# Fitting a helical minibinder to a helix-turn-helix protein

One leucine near the target's C-terminus met the binder in two ways, offering its side chain for nonpolar contact and its backbone for a hydrogen bond. The target was a helix-turn-helix protein from Bacillota, and the binder was an 81-residue minibinder. All structures and effects on binding described here were computed, not measured.

Target sequence: MSYIALNTKRLIQSKGLKQKRVAEKAGYNPKKFSDMLNGRKLITADDVLPIAEALEVSANDLLKRPNDIVIKSED

Starting binder: QLAAREAARALKPIFALYQEVYSIVIAGKRVRARKYRRRLNAHIRAARISDPKKRALFDAMVLQTRKLIDDNALPGDDPNQ

Co-folded model of the target and the binder:
């Protein structure tokens, strides 16, 4: 699984967003977006900016190495 | 139109380099830093991007690729000599 897919999933969870809504905001069919996040479809250079904008984060936030510490839940 | 083509021409190679370095790092290998810095610098020199959002994306790819190279460099990989 790429850094981009992992970071995207973590940001959706931490921001309390709905994955389908994020997909629509980024301009994706929800199934395609799910496939991208779960490694069934490739994430390309052209995907980085739409995803970052839909999440309201920087491209760096998607491209950086994820934390080494597993974050299960945050309250 | 011209701006969209110039951005694509720059973004695809830099993203491919990011992914190549990423693949070395996740395999637990060290990076031949002189080789990859040289390739990275060549892409920086060649890039022509007038769109500010696409430029910021390119810069983010450069930054994260450089961090992967530098944080995982082979010991003694000296750019001089």
């Amino acid at each position: 699984m790429s850094y981009i897919a992992l970071n995207t999933k973590r940001l959706i969870q931490s921001k309390g967003l709905k994955q389908k809504r994020v997909a629509e905001k980024a301009g994706y069919n929800p199934k395609k977006f799910s496939d991208m996040l779960n490694g069934r479809k490739l994430i390309t250079a052209d995907d980085v900016l739409p995803i970052a904008e839909a999440l309201e984060v920087s491209a760096n936030d998607l491209l950086k190495r994820p934390n080494d510490i597993v974050i299960k839940s945050e309250d | 139109q011209l701006a969209a083509r110039e951005a694509a021409r720059a973004l695809k190679p830099i993203f491919a380099l990011y992914q190549e370095v990423y693949s070395i790092v996740i395999a637990g290998k060290r990076v031949r830093a002189r080789k990859y810095r040289r390739r990275l610098n060549a892409h920086i020199r060649a890039a022509r991007i007038s769109d500010p959002k696409k430029r910021a994306l390119f810069d983010a790819m450069v930054l994260q690729t450089r961090k992967l190279i530098d944080d995982n460099a082979l010991p003694g990989d000296d750019p001089n000599q």

The binder used its first and third helices. From helix 1, Y18 touched that leucine, target L63, and hydrogen-bonded to its backbone. Binder F15 lay against target I4, T44 and A45, while binder Y22 rested on target Y3 and bonded to the backbone of target M1.

From helix 3, K53 formed a salt bridge with target E53, and binder K54, L57 and M61 covered the nonpolar patch of target A45, V48 and L49. Binder A60 sat against target A59 and N60. Binder Q64 hydrogen-bonded to target N60 and leaned on target L63 and K64.

## Step 1: Q1S

Q1S was predicted to stabilize binding. Neither glutamine nor serine at the binder's N-terminus kept in touch with the target. Elsewhere, binder F15 picked up target I43 and binder Y22 picked up target S2, but no direct contact explained the gain. This variant became the current lead.

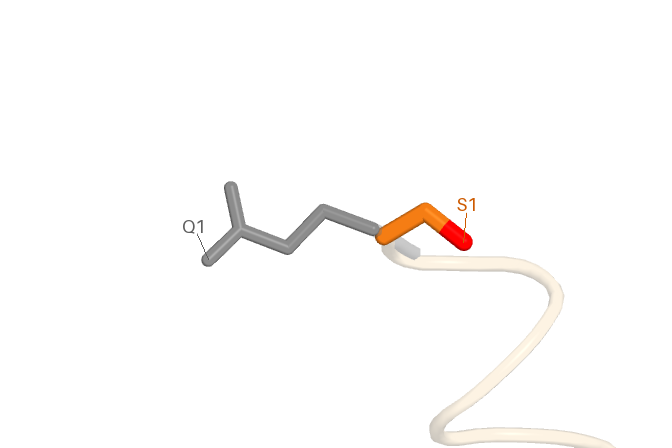
Q1S is shown with the old side chain gray and the new one orange; target residues, blue in close-ups, are too distant to appear here. These views use one predicted model apiece and draw its polar contacts as dashes; the text goes by what most predictions agree on, which may be fewer bonds.

## Step 2: L57P/Q64M

With L57P/Q64M, the modelled hold on the target was far looser, and the binder could not be placed reliably. Binder L57 had covered target V48 and L49, and binder Q64 had bonded to target N60. Proline tends to break helices and methionine lacks glutamine's amide, so either could have been responsible.

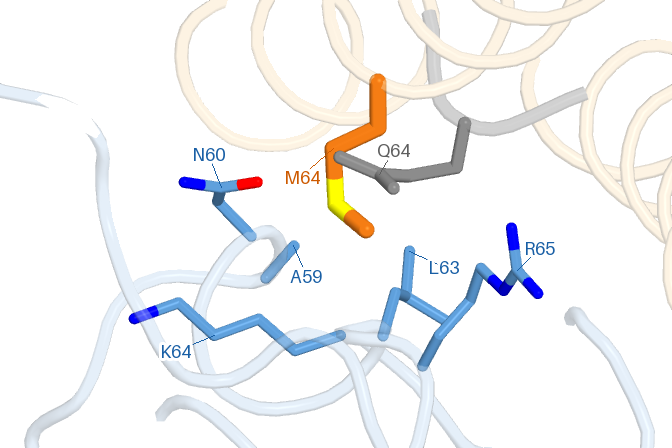
Q64M is shown with target A59, N60, L63, K64 and R65.

## Step 3: Q64S

The computed binding call for Q64S was a large loss. Serine still touched target L63 but gave up the hydrogen bond to target N60 and the contact with target K64. This lone substitution suggested that polarity was not enough at binder position 64: the side chain probably also needed glutamine's reach.

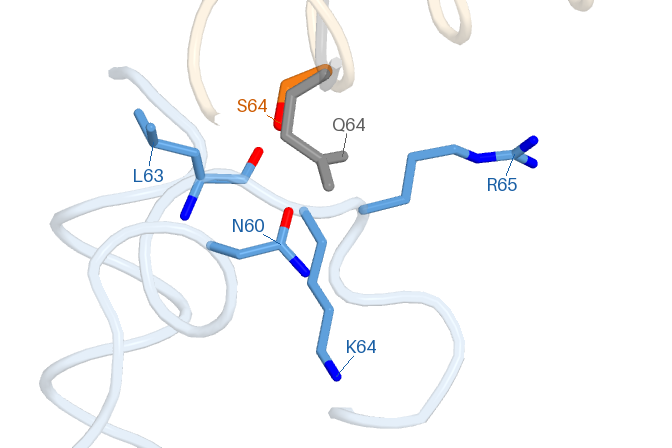
Q64S is shown with target N60, L63, K64 and R65.

## Step 4: Y22R/K53N/L68A

Once Y22R/K53N/L68A was made, binding was expected to be far poorer, and no dependable complex emerged. In the current lead, Y22 had engaged the target's N-terminus, K53 had paired with target E53, and L68 had only grazed target Y3. Asparagine cannot keep a salt bridge, but that cost could not be separated from the other changes.

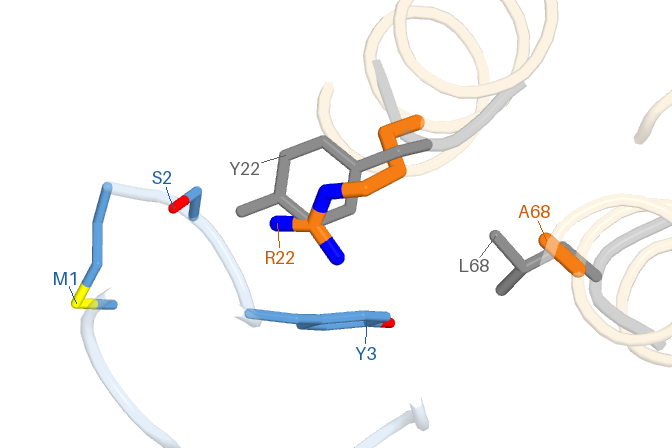
Y22R and L68A are laid onto the current lead's pose beside target M1, S2 and Y3.

## Step 5: K53F/A60Q

K53F/A60Q underperformed the current lead by a wide margin in predicted binding, and its position on the target was uncertain. Phenylalanine removed the positive charge facing target E53, while glutamine enlarged the side chain beside target A59 and N60. The missing salt bridge was a plausible cause, though the pair did not isolate it.

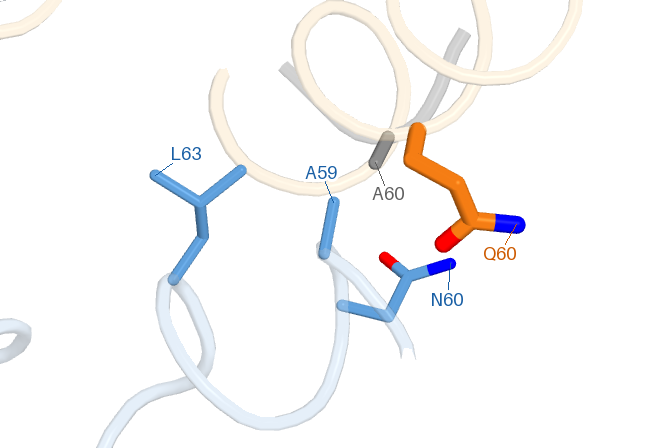
A60Q is laid onto the current lead's pose beside target A59, N60 and L63.

## Step 6: Y22S/L57W/L63T

Modelling indicated that Y22S/L57W/L63T greatly weakened the interface. Binder S22 kept target Y3 but let go of target M1 and S2, and binder T63 lost a faint contact with target N60. Binder W57 retained target V48 and L49 and spread onto target A59 and L63.

Although some other contacts appeared, binder K54 left target L49 and binder A60 left target A59 and N60. The bulky tryptophan may have propped part of helix 3 away from the surface, collecting contacts at its neighbours' expense.

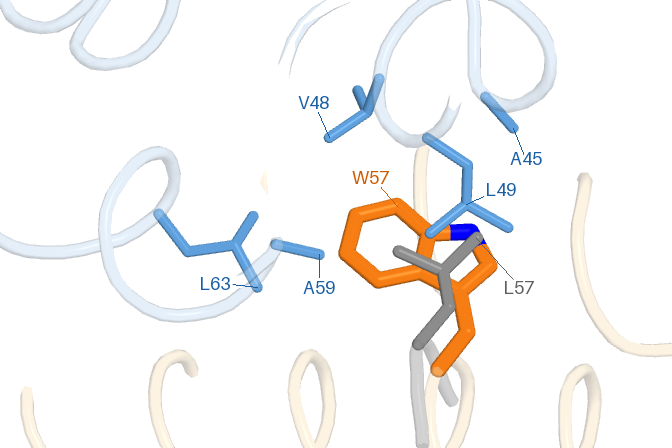
L57W is shown with target A45, V48, L49, A59 and L63.

## Step 7: A60T/Q64V/L68N

The computed verdict on A60T/Q64V/L68N was destabilizing for binding. Binder T60 added a contact with target L63, and binder N68 merely brushed target Y3 and R65. Binder V64 stayed against target L63 and K64 but could not hydrogen-bond to target N60. That echoed Q64S and made the missing bond a likely contributor.

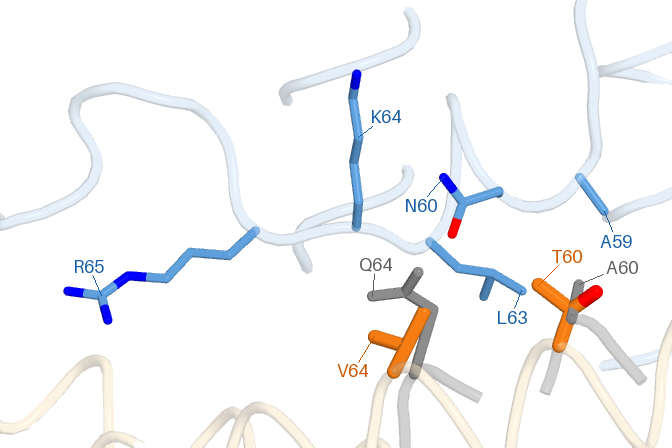
Q64V and A60T are shown with target A59, N60, L63, K64 and R65.

## Step 8: F15N/M61F

F15N/M61F left the binder with a much looser predicted grip. Binder F15 had spanned target I4, I43, T44 and A45, whereas asparagine reached only A45. Binder F61 kept methionine's contact with target A45 and added target L63. A small polar group probably left much of the old ring's patch uncovered, and the new ring on helix 3 did not compensate.

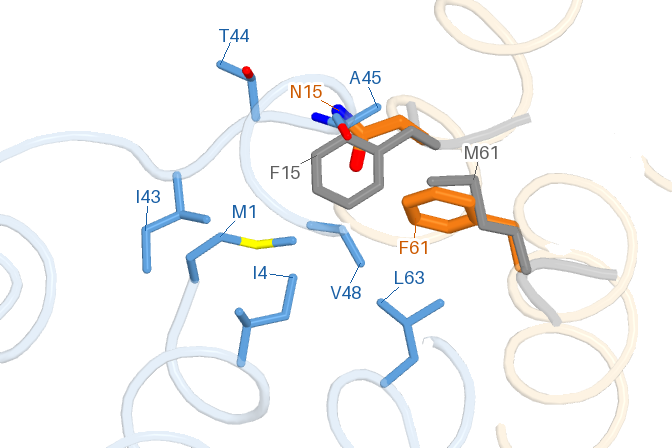
F15N and M61F are shown with target I4, I43, T44, A45, V48 and L63.

## Step 9: L63F/L68G

For L63F/L68G, the predicted call was essentially no change in binding. Binder F63 skimmed target N60 just as leucine had, and binder G68 dropped a marginal contact with target Y3. Binder Y22 lost its links to target M1 and S2, while binder I26 gained target Y3. Both substituted positions seemed peripheral, and the current lead was kept.

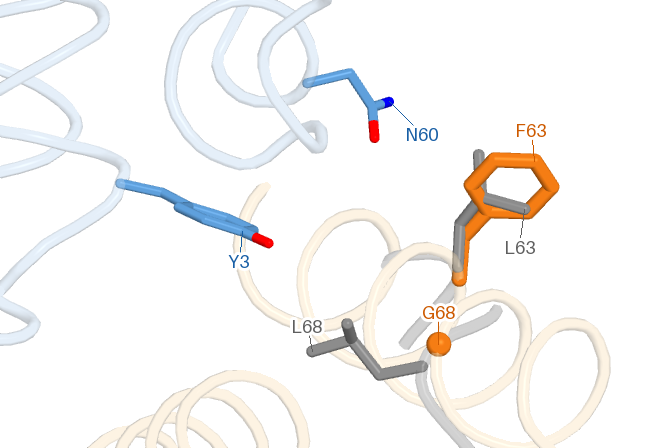
L63F and L68G are shown with target Y3 and N60.

## Step 10: F15V/Y22V/L57W

With F15V/Y22V/L57W in place, binding was expected to be much poorer, and no trustworthy bound arrangement was found. Valines replaced the rings that had covered the target's N-terminus and the patch around target T44. Valine is short and a modest helix former, and the tryptophan may again have crowded target V48 and L49. The individual effects remained unresolved.

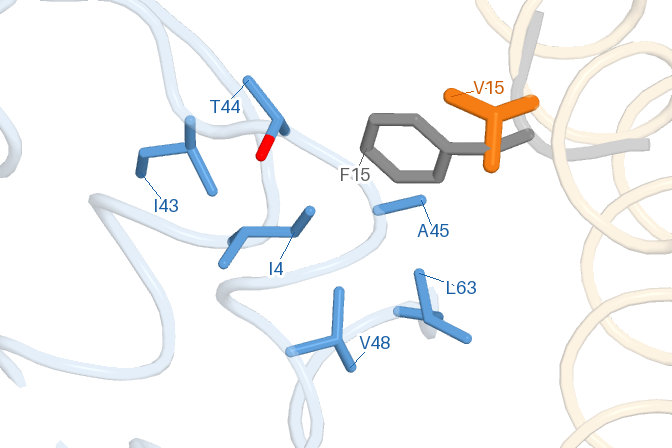
F15V is laid onto the current lead's pose beside target I4, I43, T44, A45, V48 and L63.

## Step 11: K53M/Q64A

K53M/Q64A fell far short of the current lead in computed binding and could not be docked with confidence. Methionine lacked the charge to pair with target E53, and alanine lacked the amide to bond with target N60. Both suit helices, so lost polar interactions seemed a likelier explanation than a damaged fold.

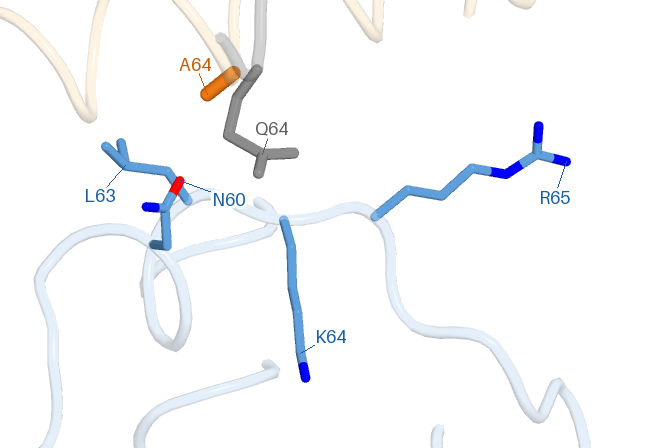
Q64A is laid onto the current lead's pose beside target N60, L63, K64 and R65.

## Step 12: K12R

K12R weakened the modelled interface. Binder K12 had made no lasting contact with the target, whereas arginine formed a salt bridge with target D46. The contacts did not explain the decline: an attractive-looking charge pair was no guarantee of a better design.

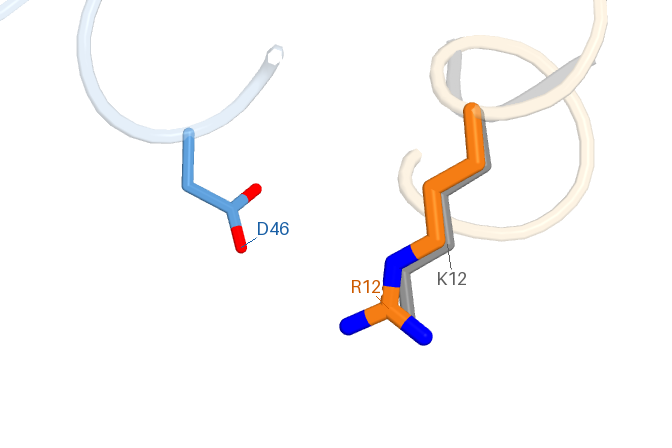
K12R is shown with target D46.

## Step 13: F15I

F15I was predicted to be strongly destabilizing for binding, leaving the binder without a reliable placement. Isoleucine is hydrophobic too, so greasiness alone was insufficient. The surface formed by target I4, I43, T44 and A45 apparently suited the breadth and reach of a flat ring better than a branched chain.

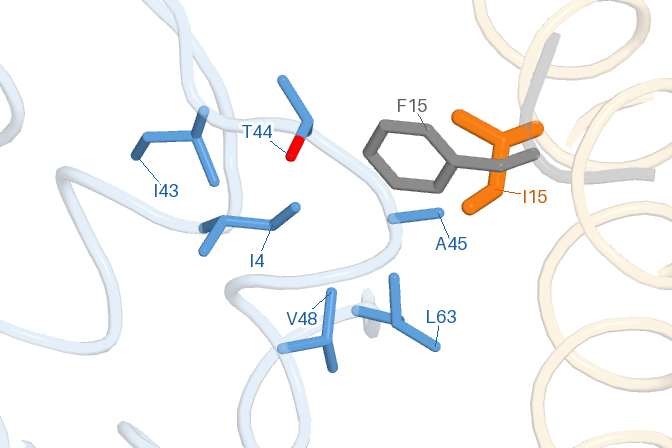
F15I is laid onto the current lead's pose beside target I4, I43, T44, A45, V48 and L63.

## Step 14: I26H/A60Q

I26H/A60Q tightened the predicted hold on the target. Binder Q60 kept alanine's contacts with target A59 and N60 and added hydrogen bonding to their backbone. Binder H26, like isoleucine, made no persistent contact. Binder L68 settled against target Y3, and binder Y22 exchanged its bond to target M1 for simple packing.

The new backbone bonding was a plausible source of the gain, although neither substitution was tested alone. Glutamine was evidently tolerated here, which cast more suspicion on K53F in step 5. Both substitutions entered the current lead.

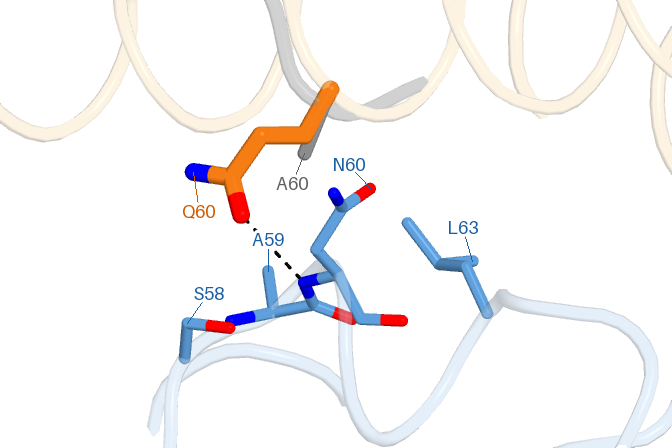
A60Q is shown with target S58, A59, N60 and L63.

## Step 15: Y22V/L57K

Y22V/L57K ranked far below the current lead in predicted binding, with no credible complex to inspect. Binder Y22 had lain along target M1, S2 and Y3, a stretch that valine was probably too short to follow. Lysine put a charge where leucine had covered nonpolar target V48 and L49. Either change could have been costly.

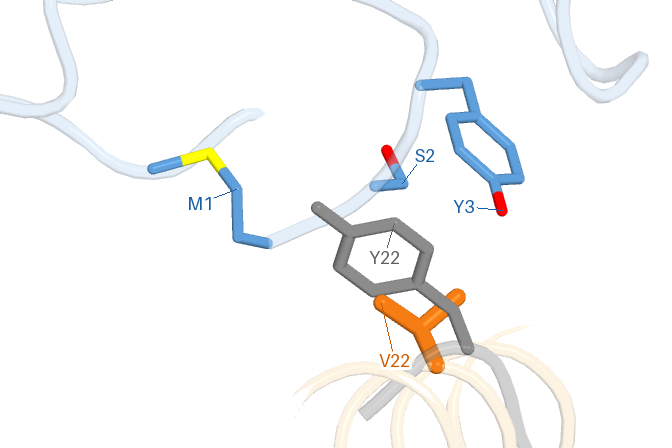
Y22V is laid onto the current lead's pose beside target M1, S2 and Y3.

## Step 16: I14M/Y22E/Q60A

According to the modelling, I14M/Y22E/Q60A strengthened the interface. Binder position 14 had no steady target contact before or after. Binder E22 gave up target M1 but stayed against target S2 and Y3 and hydrogen-bonded to the Y3 backbone, a natural role for a carboxylate facing a free amide NH. Binder A60 remained on target A59 and N60 without glutamine's bonds.

Binder F15 also traded target I43 for V48, and binder H26 met target Y3. No single substitution could be credited, but neither the ring at binder position 22 nor the glutamine at 60 was indispensable. This variant became the current lead.

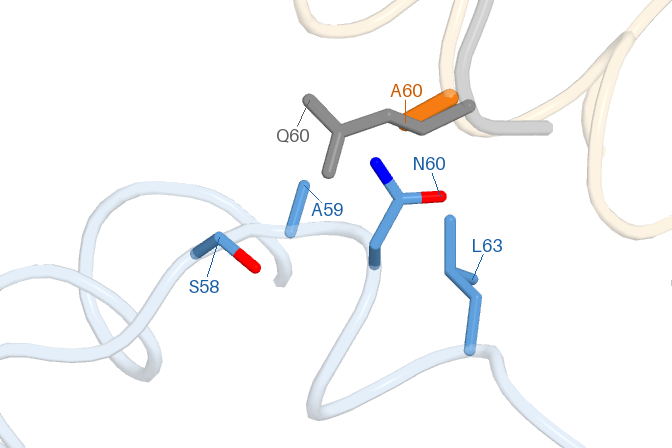
Q60A is shown with target S58, A59, N60 and L63.

## Step 17: F15Q/L57Y/Q64M

The computed verdict on F15Q/L57Y/Q64M was severely destabilizing for binding, and the bound position was again uncertain. A polar amide replaced the ring on target I4, T44, A45 and V48, a bulkier residue faced target V48 and L49, and the partner for target N60 was gone. Each change resembled one in an earlier losing variant, so all may have contributed.

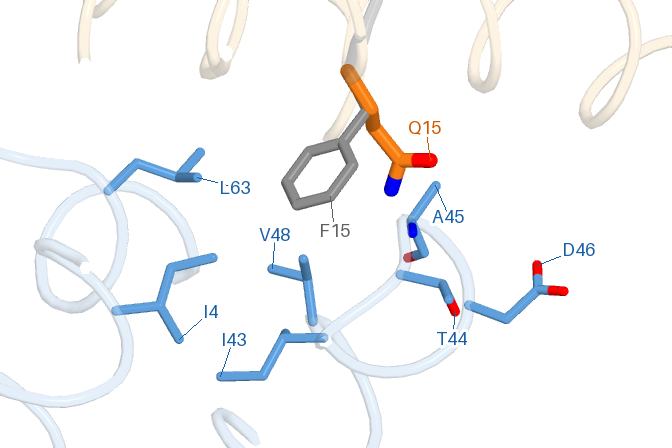
F15Q is laid onto the current lead's pose beside target I4, I43, T44, A45, D46, V48 and L63.

## The best design and what the target favored

The variant from step 16 ranked highest, far above the start in predicted binding, and its interface was modelled with confidence. It differed from the start by Q1S/I14M/Y22E/I26H.

Final binder: SLAAREAARALKPMFALYQEVESIVHAGKRVRARKYRRRLNAHIRAARISDPKKRALFDAMVLQTRKLIDDNALPGDDPNQ

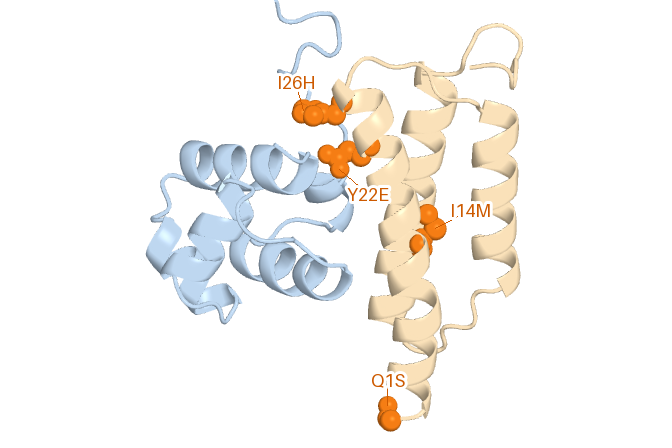
The whole final complex is shown with the target pale blue, the binder pale orange and the side chains that differ from the start as orange spheres.

The predictions most clearly favored phenylalanine at binder position 15, covering target I4, T44, A45 and V48, and glutamine at binder position 64, reaching target N60. Single substitutions supported both. Combined substitutions argued less directly for leucine at binder position 57, on target V48 and L49, and a positive charge at binder position 53, opposite target E53. Binder Y18 kept its bond to the backbone of target L63 but was never varied.

The edges allowed more choice. In the best design, binder E22 and H26 hydrogen-bonded to the backbone of target Y3 and M1, respectively. Binder position 60 accepted alanine or glutamine, and binder positions 63 and 68 tolerated a joint change.

Overall, the predictions favored nonpolar side chains of matching shape, flanked by polar groups long enough to reach their partners. They argued against giving up the binder's ring at 15, its amide at 64 or its charge at 53, against arginine at 12 and, more tentatively, against proline, lysine or a large aromatic at 57.